Researcher: The target is an HTH LysR-type domain-containing protein from Burkholderiales, and the site is a mostly helical surface. The binder is an antibody Fv, with heavy (HC) and light (LC) chains each numbered sequentially.

Target: MSPGFSYRHLYYFWVVAKEGGMARAAERLGMAVQTVSTQVRELERSLGYALLKPAGRGVVLTDAGLAAMRQAEQIFQRACQKFCV

Starting binder: VH: QVQLQESGPGLVKPSETLSLTCTVSGGSSSNLYVSWVRQPPGKGLEWIGYISDSGNTNYNPSLKSRLTISVDMSKSQFSLTLSSATAADTAVYYCARIMPEGLGGTMEYWGQGTLVTVSS VL: DIVMTQSPLSLPVTPGEPASISCRSSQSLQLLDGFYLLAWYLQKPGQSPQLLIYLADLRASGVPDRFSGSGSGTDFTLKISRVEAEDVGVYYCMQALQPPYTFGQGTRLEIK

A model of the two together, with the target as the first chain:
């Protein structure tokens, strides 16, 4: 069963959310800031909701962003647990 | 900003226990996984095992019967013991922090390594 | 255990020329569609390993863009577009998919 979104787009969103900003995520990923921003916008387009909103020097999650972050955590942070047990 | 430093005795007698400590500074202390890796002089890398900040461990089956990895988060210290040491355990020992963004066992930050020689 | 096989094991290069290192795994390193848990490390003489590439194709922070990773499934490649003297050392691939995490034998890159 295919999700209605790209796992790669969700991965970049997950890193942005963890870092609290596009610039910090871009530095973490070794990518241009515009490229990271484009990947997150593609995820928002796929889901039909904004996931981030500005907060000072960074971003915070919208309500849809919180739901997406919970799903991202299940997919990405549990990978080692899935194979390590 | 994240730093890891191994410490312990450089010489261990055969049949005794090899014991090392890794101190981790900088970075987040939640979801912290530390791996131990060793490298015999002039040879390749062997993963030993990991432990999380909550104490969850995974050991290389090749060493599991002799291996204990533990953590004391009040000191940000991760310890390794390997009982019944032999000359085959002579290696540089590294600790390394697992990279969450790597989604598995990828190790991003490594300590300098410490040589342990097992010799009579 | 997943066996990682590198080739070549010795790689003499002329500065300014490209280099390519192959790594094969005994089973697929796919975690998810588009995610292959293969890392590349460089160990410069006298130093600890340093991460170059993770998830098969993402550069770690601070790694020059002359380094690139590619591949899928069981076949992976590290490329250096123009070798510099500072690139000398031993390159290791590692599967990060499942314990025990395992390394290739290493490729010694040397200036000829």

Modeller: All structures and binding outcomes here are computed, and none has been measured.

Researcher: Any binding benefit from LC D33L with G34N?

Modeller: None, they are a large predicted liability. In CDR-L1, Asp33 grazes target Tyr7, and the Gly34 backbone hydrogen-bonds to target Arg8. The variant cannot be placed reliably, so its contacts offer no explanation.

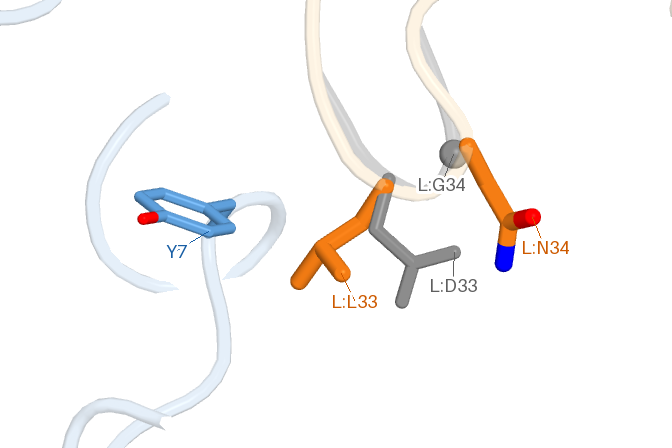
LC D33L and G34N overlaid on the earlier pose near target Tyr7, with old side chains gray, new ones orange and target residues blue. The close-ups each come from a single predicted structure, whose polar contacts are dashed; some don't hold up in repeat predictions, and the text doesn't count them.

Researcher: What happens to binding with HC Y50I and G102R?

Modeller: It is predicted to improve, making this the running best. In CDR-H2, Tyr50 rests against target Cys80, whereas Ile50 meets Cys84 and Val85, suitably nonpolar partners. In CDR-H3, Arg102 replaces an unengaged glycine, lying against target Arg8's fellow arginine, Arg28, and hydrogen-bonding to its backbone despite their like charges. Either mutation could be responsible.

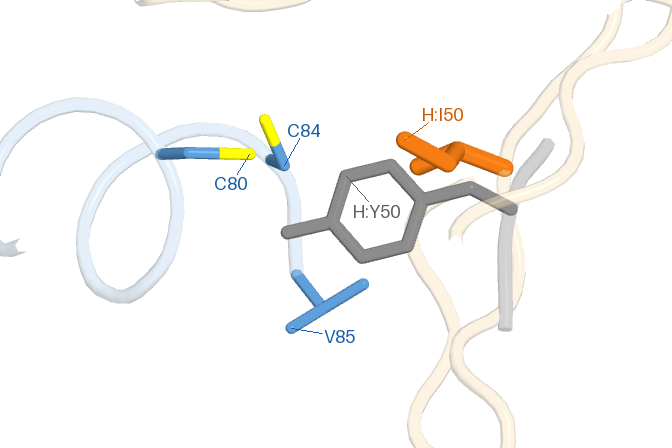
HC Y50I with target Cys80, Cys84 and Val85.

Researcher: Is the LC L32E variant a poorer binder than the running best?

Modeller: No, it is predicted to be equivalent, and is not kept. Leucine touches target Tyr7 and Phe76, glutamate only Tyr7, so this Phe76 contact seems dispensable.

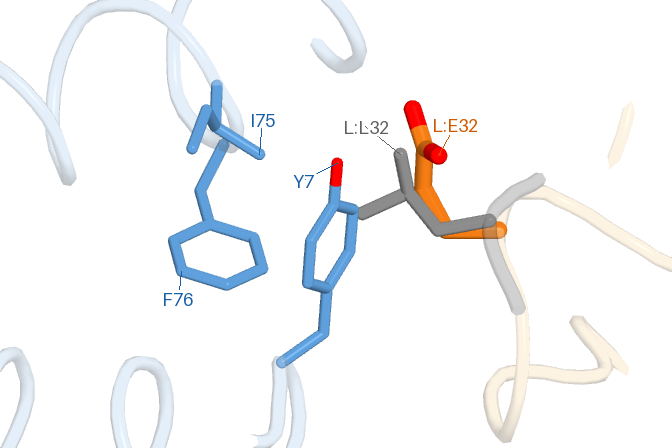
LC L32E with target Tyr7, Ile75 and Phe76.

Researcher: Do LC L32F and D57E make it bind better?

Modeller: No, predicted binding is worse. Phe32 adds target Ile75 to leucine's contacts, and Glu57 in CDR-L2 retains the salt bridge to target Arg8. However, LC Leu55 loses its backbone hydrogen bond to Arg8, perhaps because the longer acid shifts the arginine.

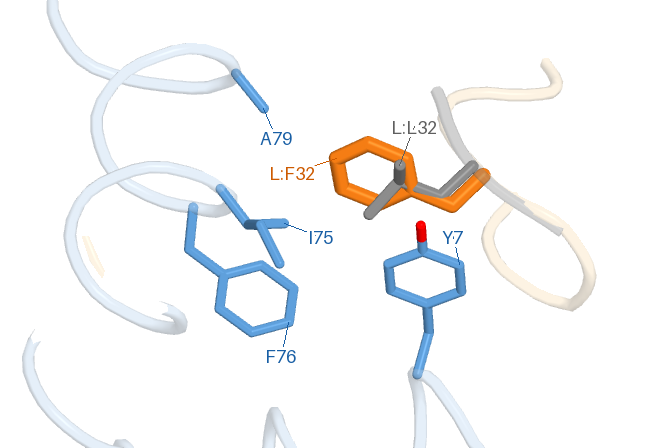
LC L32F with target Tyr7, Ile75, Phe76 and Ala79.

Researcher: Briefly, HC L103I plus LC R59A, and binding?

Modeller: Essentially no predicted effect, so neither stays. HC Leu103 nestles against target Tyr11, Trp14 and Phe76; isoleucine, similarly hydrophobic, gives up only Trp14. LC residue 59 skims target Leu29 and Gly30 either way.

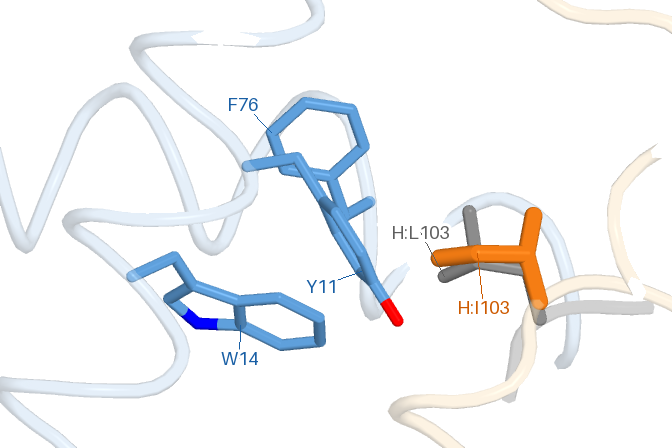
HC L103I with target Tyr11, Trp14 and Phe76.

Researcher: Would LC G34L outcompete the running best?

Modeller: No, it is expected to lose badly. Its backbone bond to target Arg8 survives, but that of LC Leu55 goes, and LC Leu31 leaves target Ala79. The loop may need glycine's small size or backbone freedom, which would also fit the G34N variant.

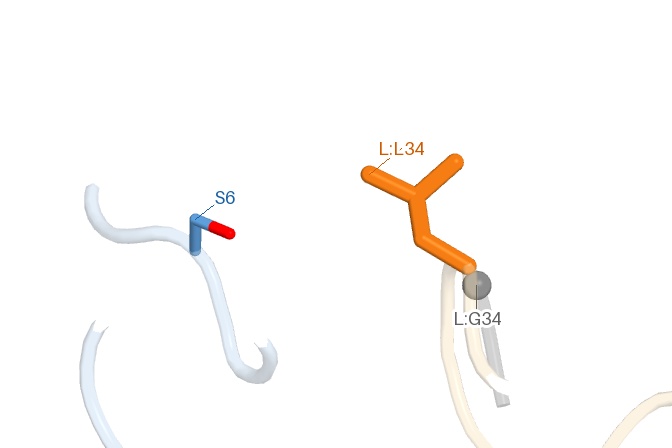
LC G34L with target Ser6.

Researcher: Any binding benefit from LC L31Y?

Modeller: Yes, a predicted benefit, and it joins the running best. Leucine contacts target Ala79. Tyrosine keeps that, reaches Phe83 and hydrogen-bonds to the Ile75 backbone. A ring with a polar tip seems well suited to this helix face.

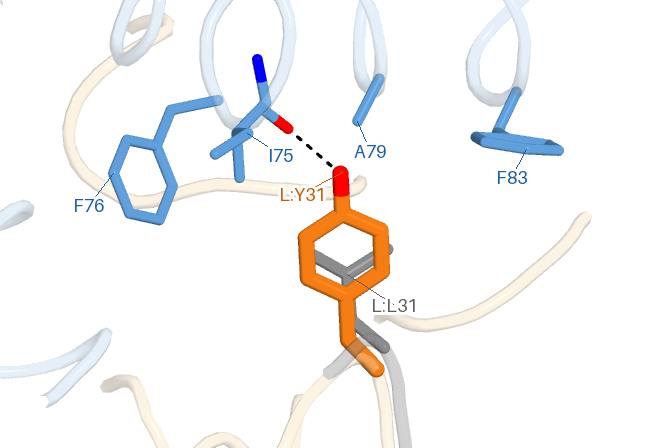
LC L31Y with target Ile75, Ala79 and Phe83.

Researcher: What happens if we go with HC P100N and LC Y31M?

Modeller: Predicted binding gets far weaker, with no dependable pose. Methionine lacks tyrosine's ring and hydroxyl. HC Pro100 only brushes target Trp14 and Gln77, but may stiffen CDR-H3. Their effects cannot be separated.

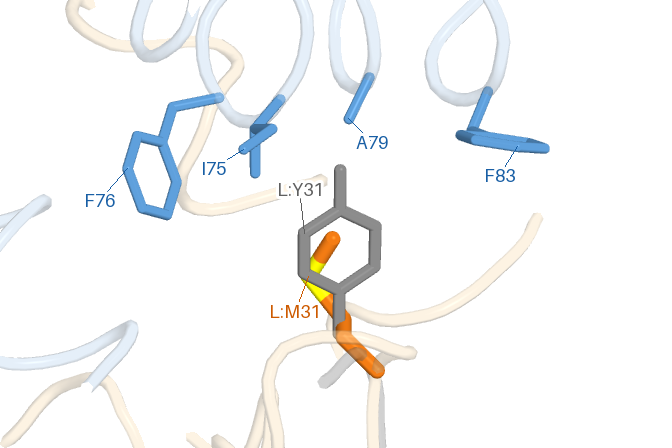
LC Y31M overlaid on the earlier pose near target Ile75, Ala79 and Phe83.

Researcher: Is the variant with HC G105L and LC L55Y a poorer binder?

Modeller: Yes, far poorer in the model. HC Leu105 presses on target Cys84, which glycine hardly reaches, while LC Tyr55 keeps leucine's contacts with target Arg8 and Tyr11. CDR-H3 gains contacts at target Cys80 and Phe83, but HC Glu101 loses its backbone bond to Tyr11 and its packing against Arg28. Added bulk may displace the loop.

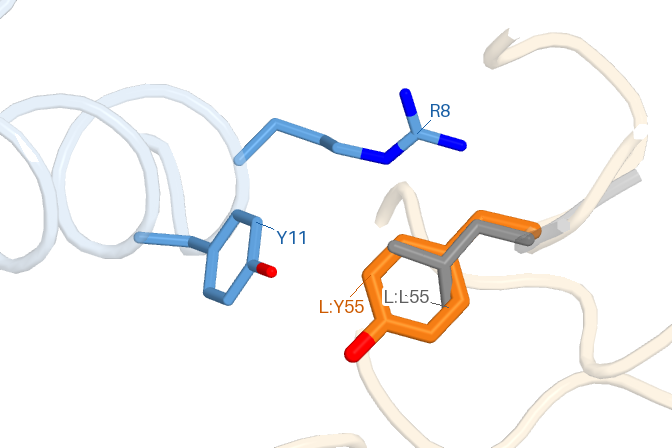
LC L55Y with target Arg8 and Tyr11.

Researcher: Does HC M99D make it bind better?

Modeller: No, it is predicted to bind worse. Aspartate turns a glancing contact with target Arg28 into a salt bridge, but HC Glu101 and Arg102 stop packing there. The new charge pair apparently fails to repay that disruption.

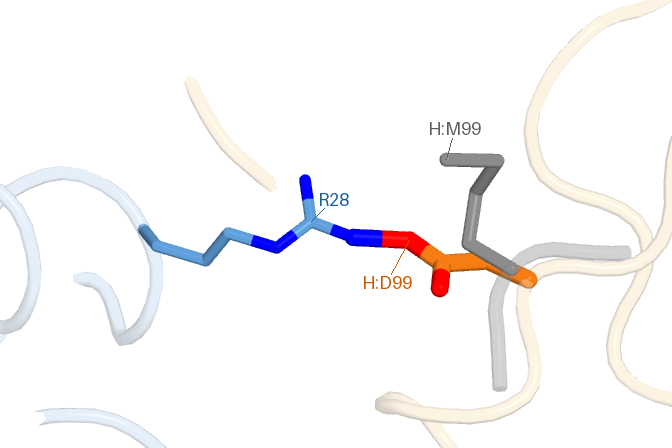
HC M99D with target Arg28.

Researcher: Briefly, LC Y31N and binding?

Modeller: It severely impairs predicted binding, and no trustworthy pose emerges. Asparagine is probably too short and polar to replace tyrosine against target Ala79 and Phe83.

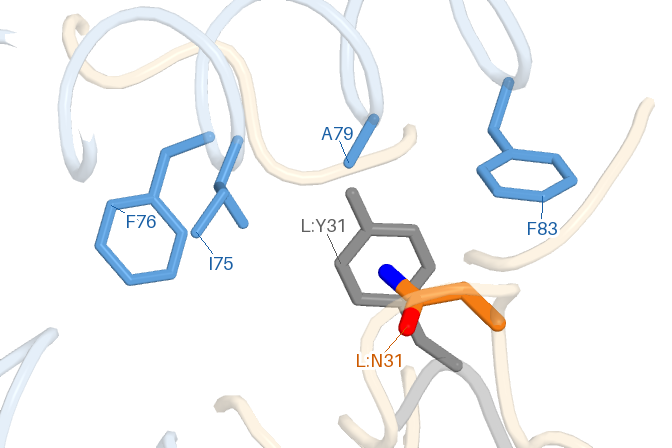
LC Y31N overlaid on the earlier pose near target Ile75, Ala79 and Phe83.

Researcher: Would HC I98F with LC Y54I outcompete the running best?

Modeller: No, it is expected to lose heavily. HC Phe98 firms up a faint contact with target Cys80. In the LC framework, Ile54 forfeits tyrosine's hydrogen bond to the target Leu29 backbone and merely grazes Tyr11. HC Glu101 also loses its packing on target Arg28. Crowding or the missing LC ring could be to blame.

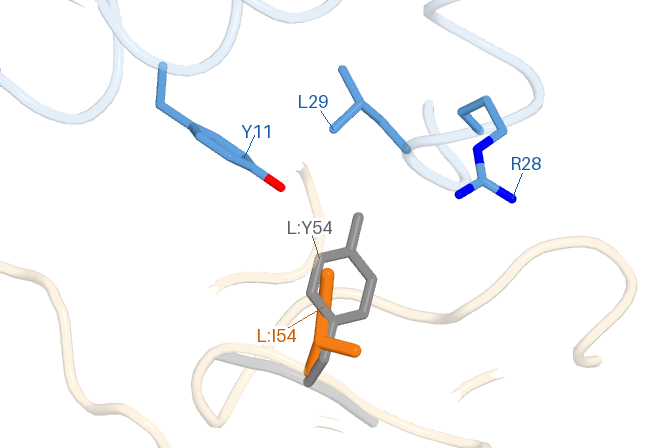
LC Y54I with target Tyr11, Arg28 and Leu29.

Researcher: Any benefit from LC Y31K with Y54F?

Modeller: No predicted benefit or harm, so the running best stands. The hydrogen bonds to target Ile75 and Leu29 both go, but Lys31 still lies against target Ala79, and LC Leu32 picks up Phe76. Lysine's long aliphatic stem may partly substitute for tyrosine, or Phe54 may offset a loss.

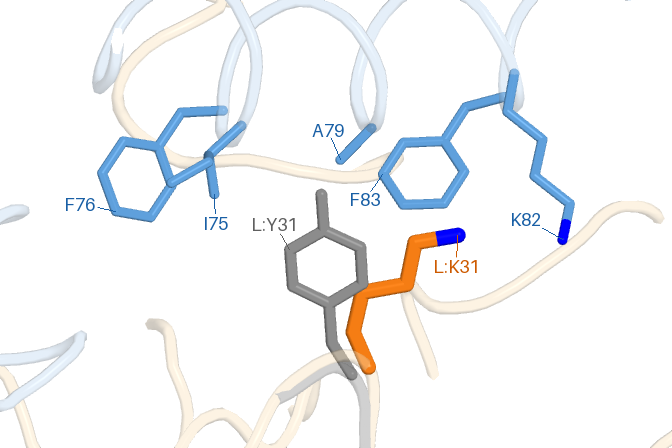
LC Y31K with target Ile75, Ala79, Lys82 and Phe83.

Researcher: What happens with HC G105V and LC S61E?

Modeller: Modelled binding gets weaker. HC Val105 settles against target Cys84. LC Glu61 trades serine's hydrogen bond to the target Glu27 backbone for a salt bridge with Arg28, but sits against the like-charged Glu27. Repulsion, or bulk at HC 105 again, may outweigh the gains.

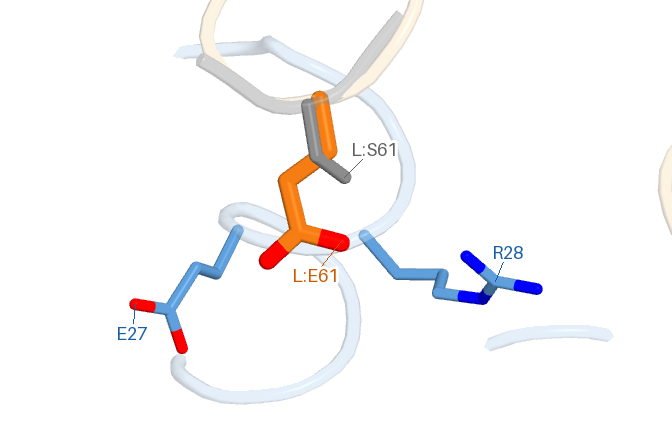
LC S61E with target Glu27 and Arg28.

Researcher: Is the HC N31V variant a poorer binder?

Modeller: No, it is computed to be equivalent, and is not adopted. This CDR-H1 asparagine hydrogen-bonds to target Gln81, while valine just brushes Gln77, suggesting the bond contributes little.

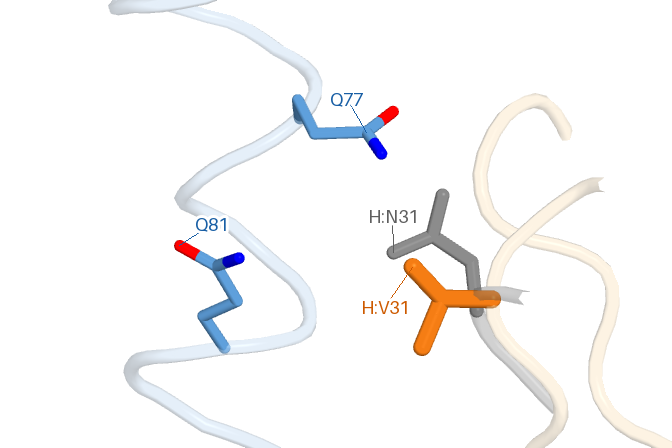
HC N31V with target Gln77 and Gln81.

Researcher: Do HC T57D and R102S make it bind better?

Modeller: No, predicted binding stays about the same, and neither is kept. HC residue 57 scarcely reaches target Val85 in either form, and Ser102 abandons arginine's contacts with target Arg28. Arg102 therefore looks nonessential, unless Asp57 compensates.

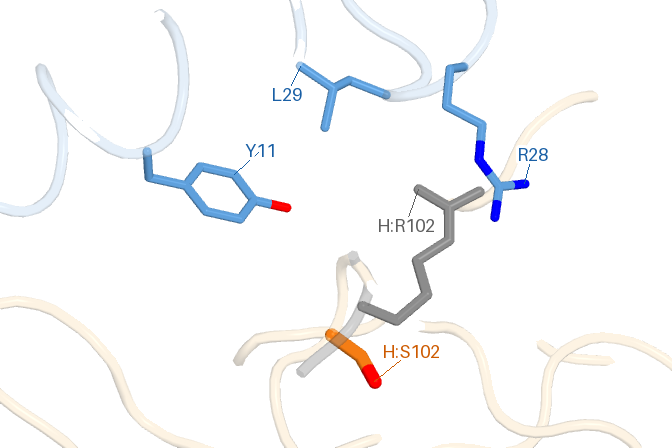
HC R102S with target Tyr11, Arg28 and Leu29.

Researcher: Briefly, LC F35L plus Y54F, and binding?

Modeller: They improve predicted binding, and both are kept. Leu35 retains target Tyr7, Arg8 and Phe76 but releases Tyr11. Phe54 swaps the hydrogen bond to target Leu29 for nonpolar packing on it, and LC Leu58 gains target Tyr12. The surfaces may fit more closely, though neither mutation is tested alone.

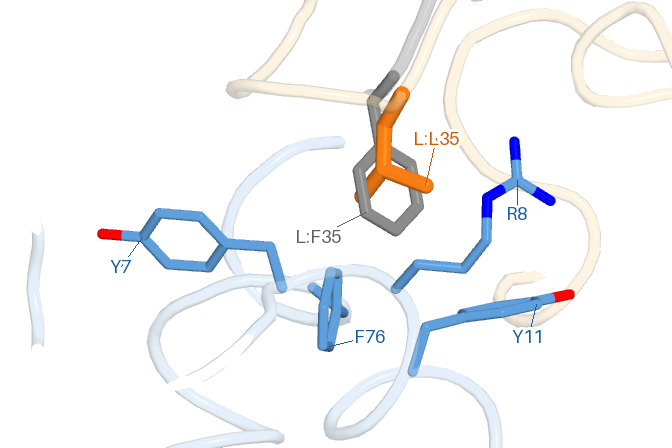
LC F35L with target Tyr7, Arg8, Tyr11 and Phe76.

Researcher: Which design is best overall?

Modeller: The one carrying HC Y50I and G102R with LC L31Y, F35L and Y54F. It is predicted to bind far better than the start, with a confidently modelled interface.

Final binder: VH: QVQLQESGPGLVKPSETLSLTCTVSGGSSSNLYVSWVRQPPGKGLEWIGIISDSGNTNYNPSLKSRLTISVDMSKSQFSLTLSSATAADTAVYYCARIMPERLGGTMEYWGQGTLVTVSS VL: DIVMTQSPLSLPVTPGEPASISCRSSQSLQYLDGLYLLAWYLQKPGQSPQLLIFLADLRASGVPDRFSGSGSGTDFTLKISRVEAEDVGVYYCMQALQPPYTFGQGTRLEIK

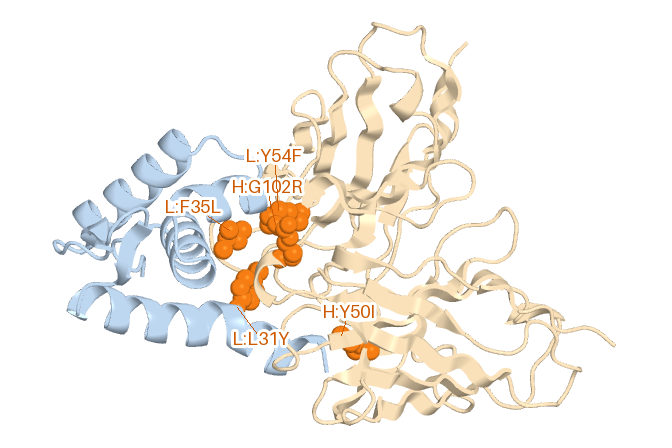
The final complex, with the target pale blue, the binder pale orange and mutated side chains as orange spheres.

Researcher: What does this target want from a binder?

Modeller: The predictions favor fitted hydrophobic side chains: LC Tyr31 on target Ala79 and Phe83, and HC leucine or isoleucine at 103 against target Tyr11 and Phe76. Paired mutations also support HC Ile50 by target Cys84 and Val85, LC Leu35 by Tyr7 and Phe76, and LC Phe54 by Leu29. The best design keeps acids at the target's arginines, with LC Asp57 at Arg8 and HC Glu101 and Glu108 at Arg28.

The predictions argue against replacing LC Gly34, a short polar residue at LC 31, and another acid at HC 99. Less certainly, they disfavor bulk at HC 98 or 105 and an acid beside target Glu27. An added contact is of doubtful value when it unsettles those around it.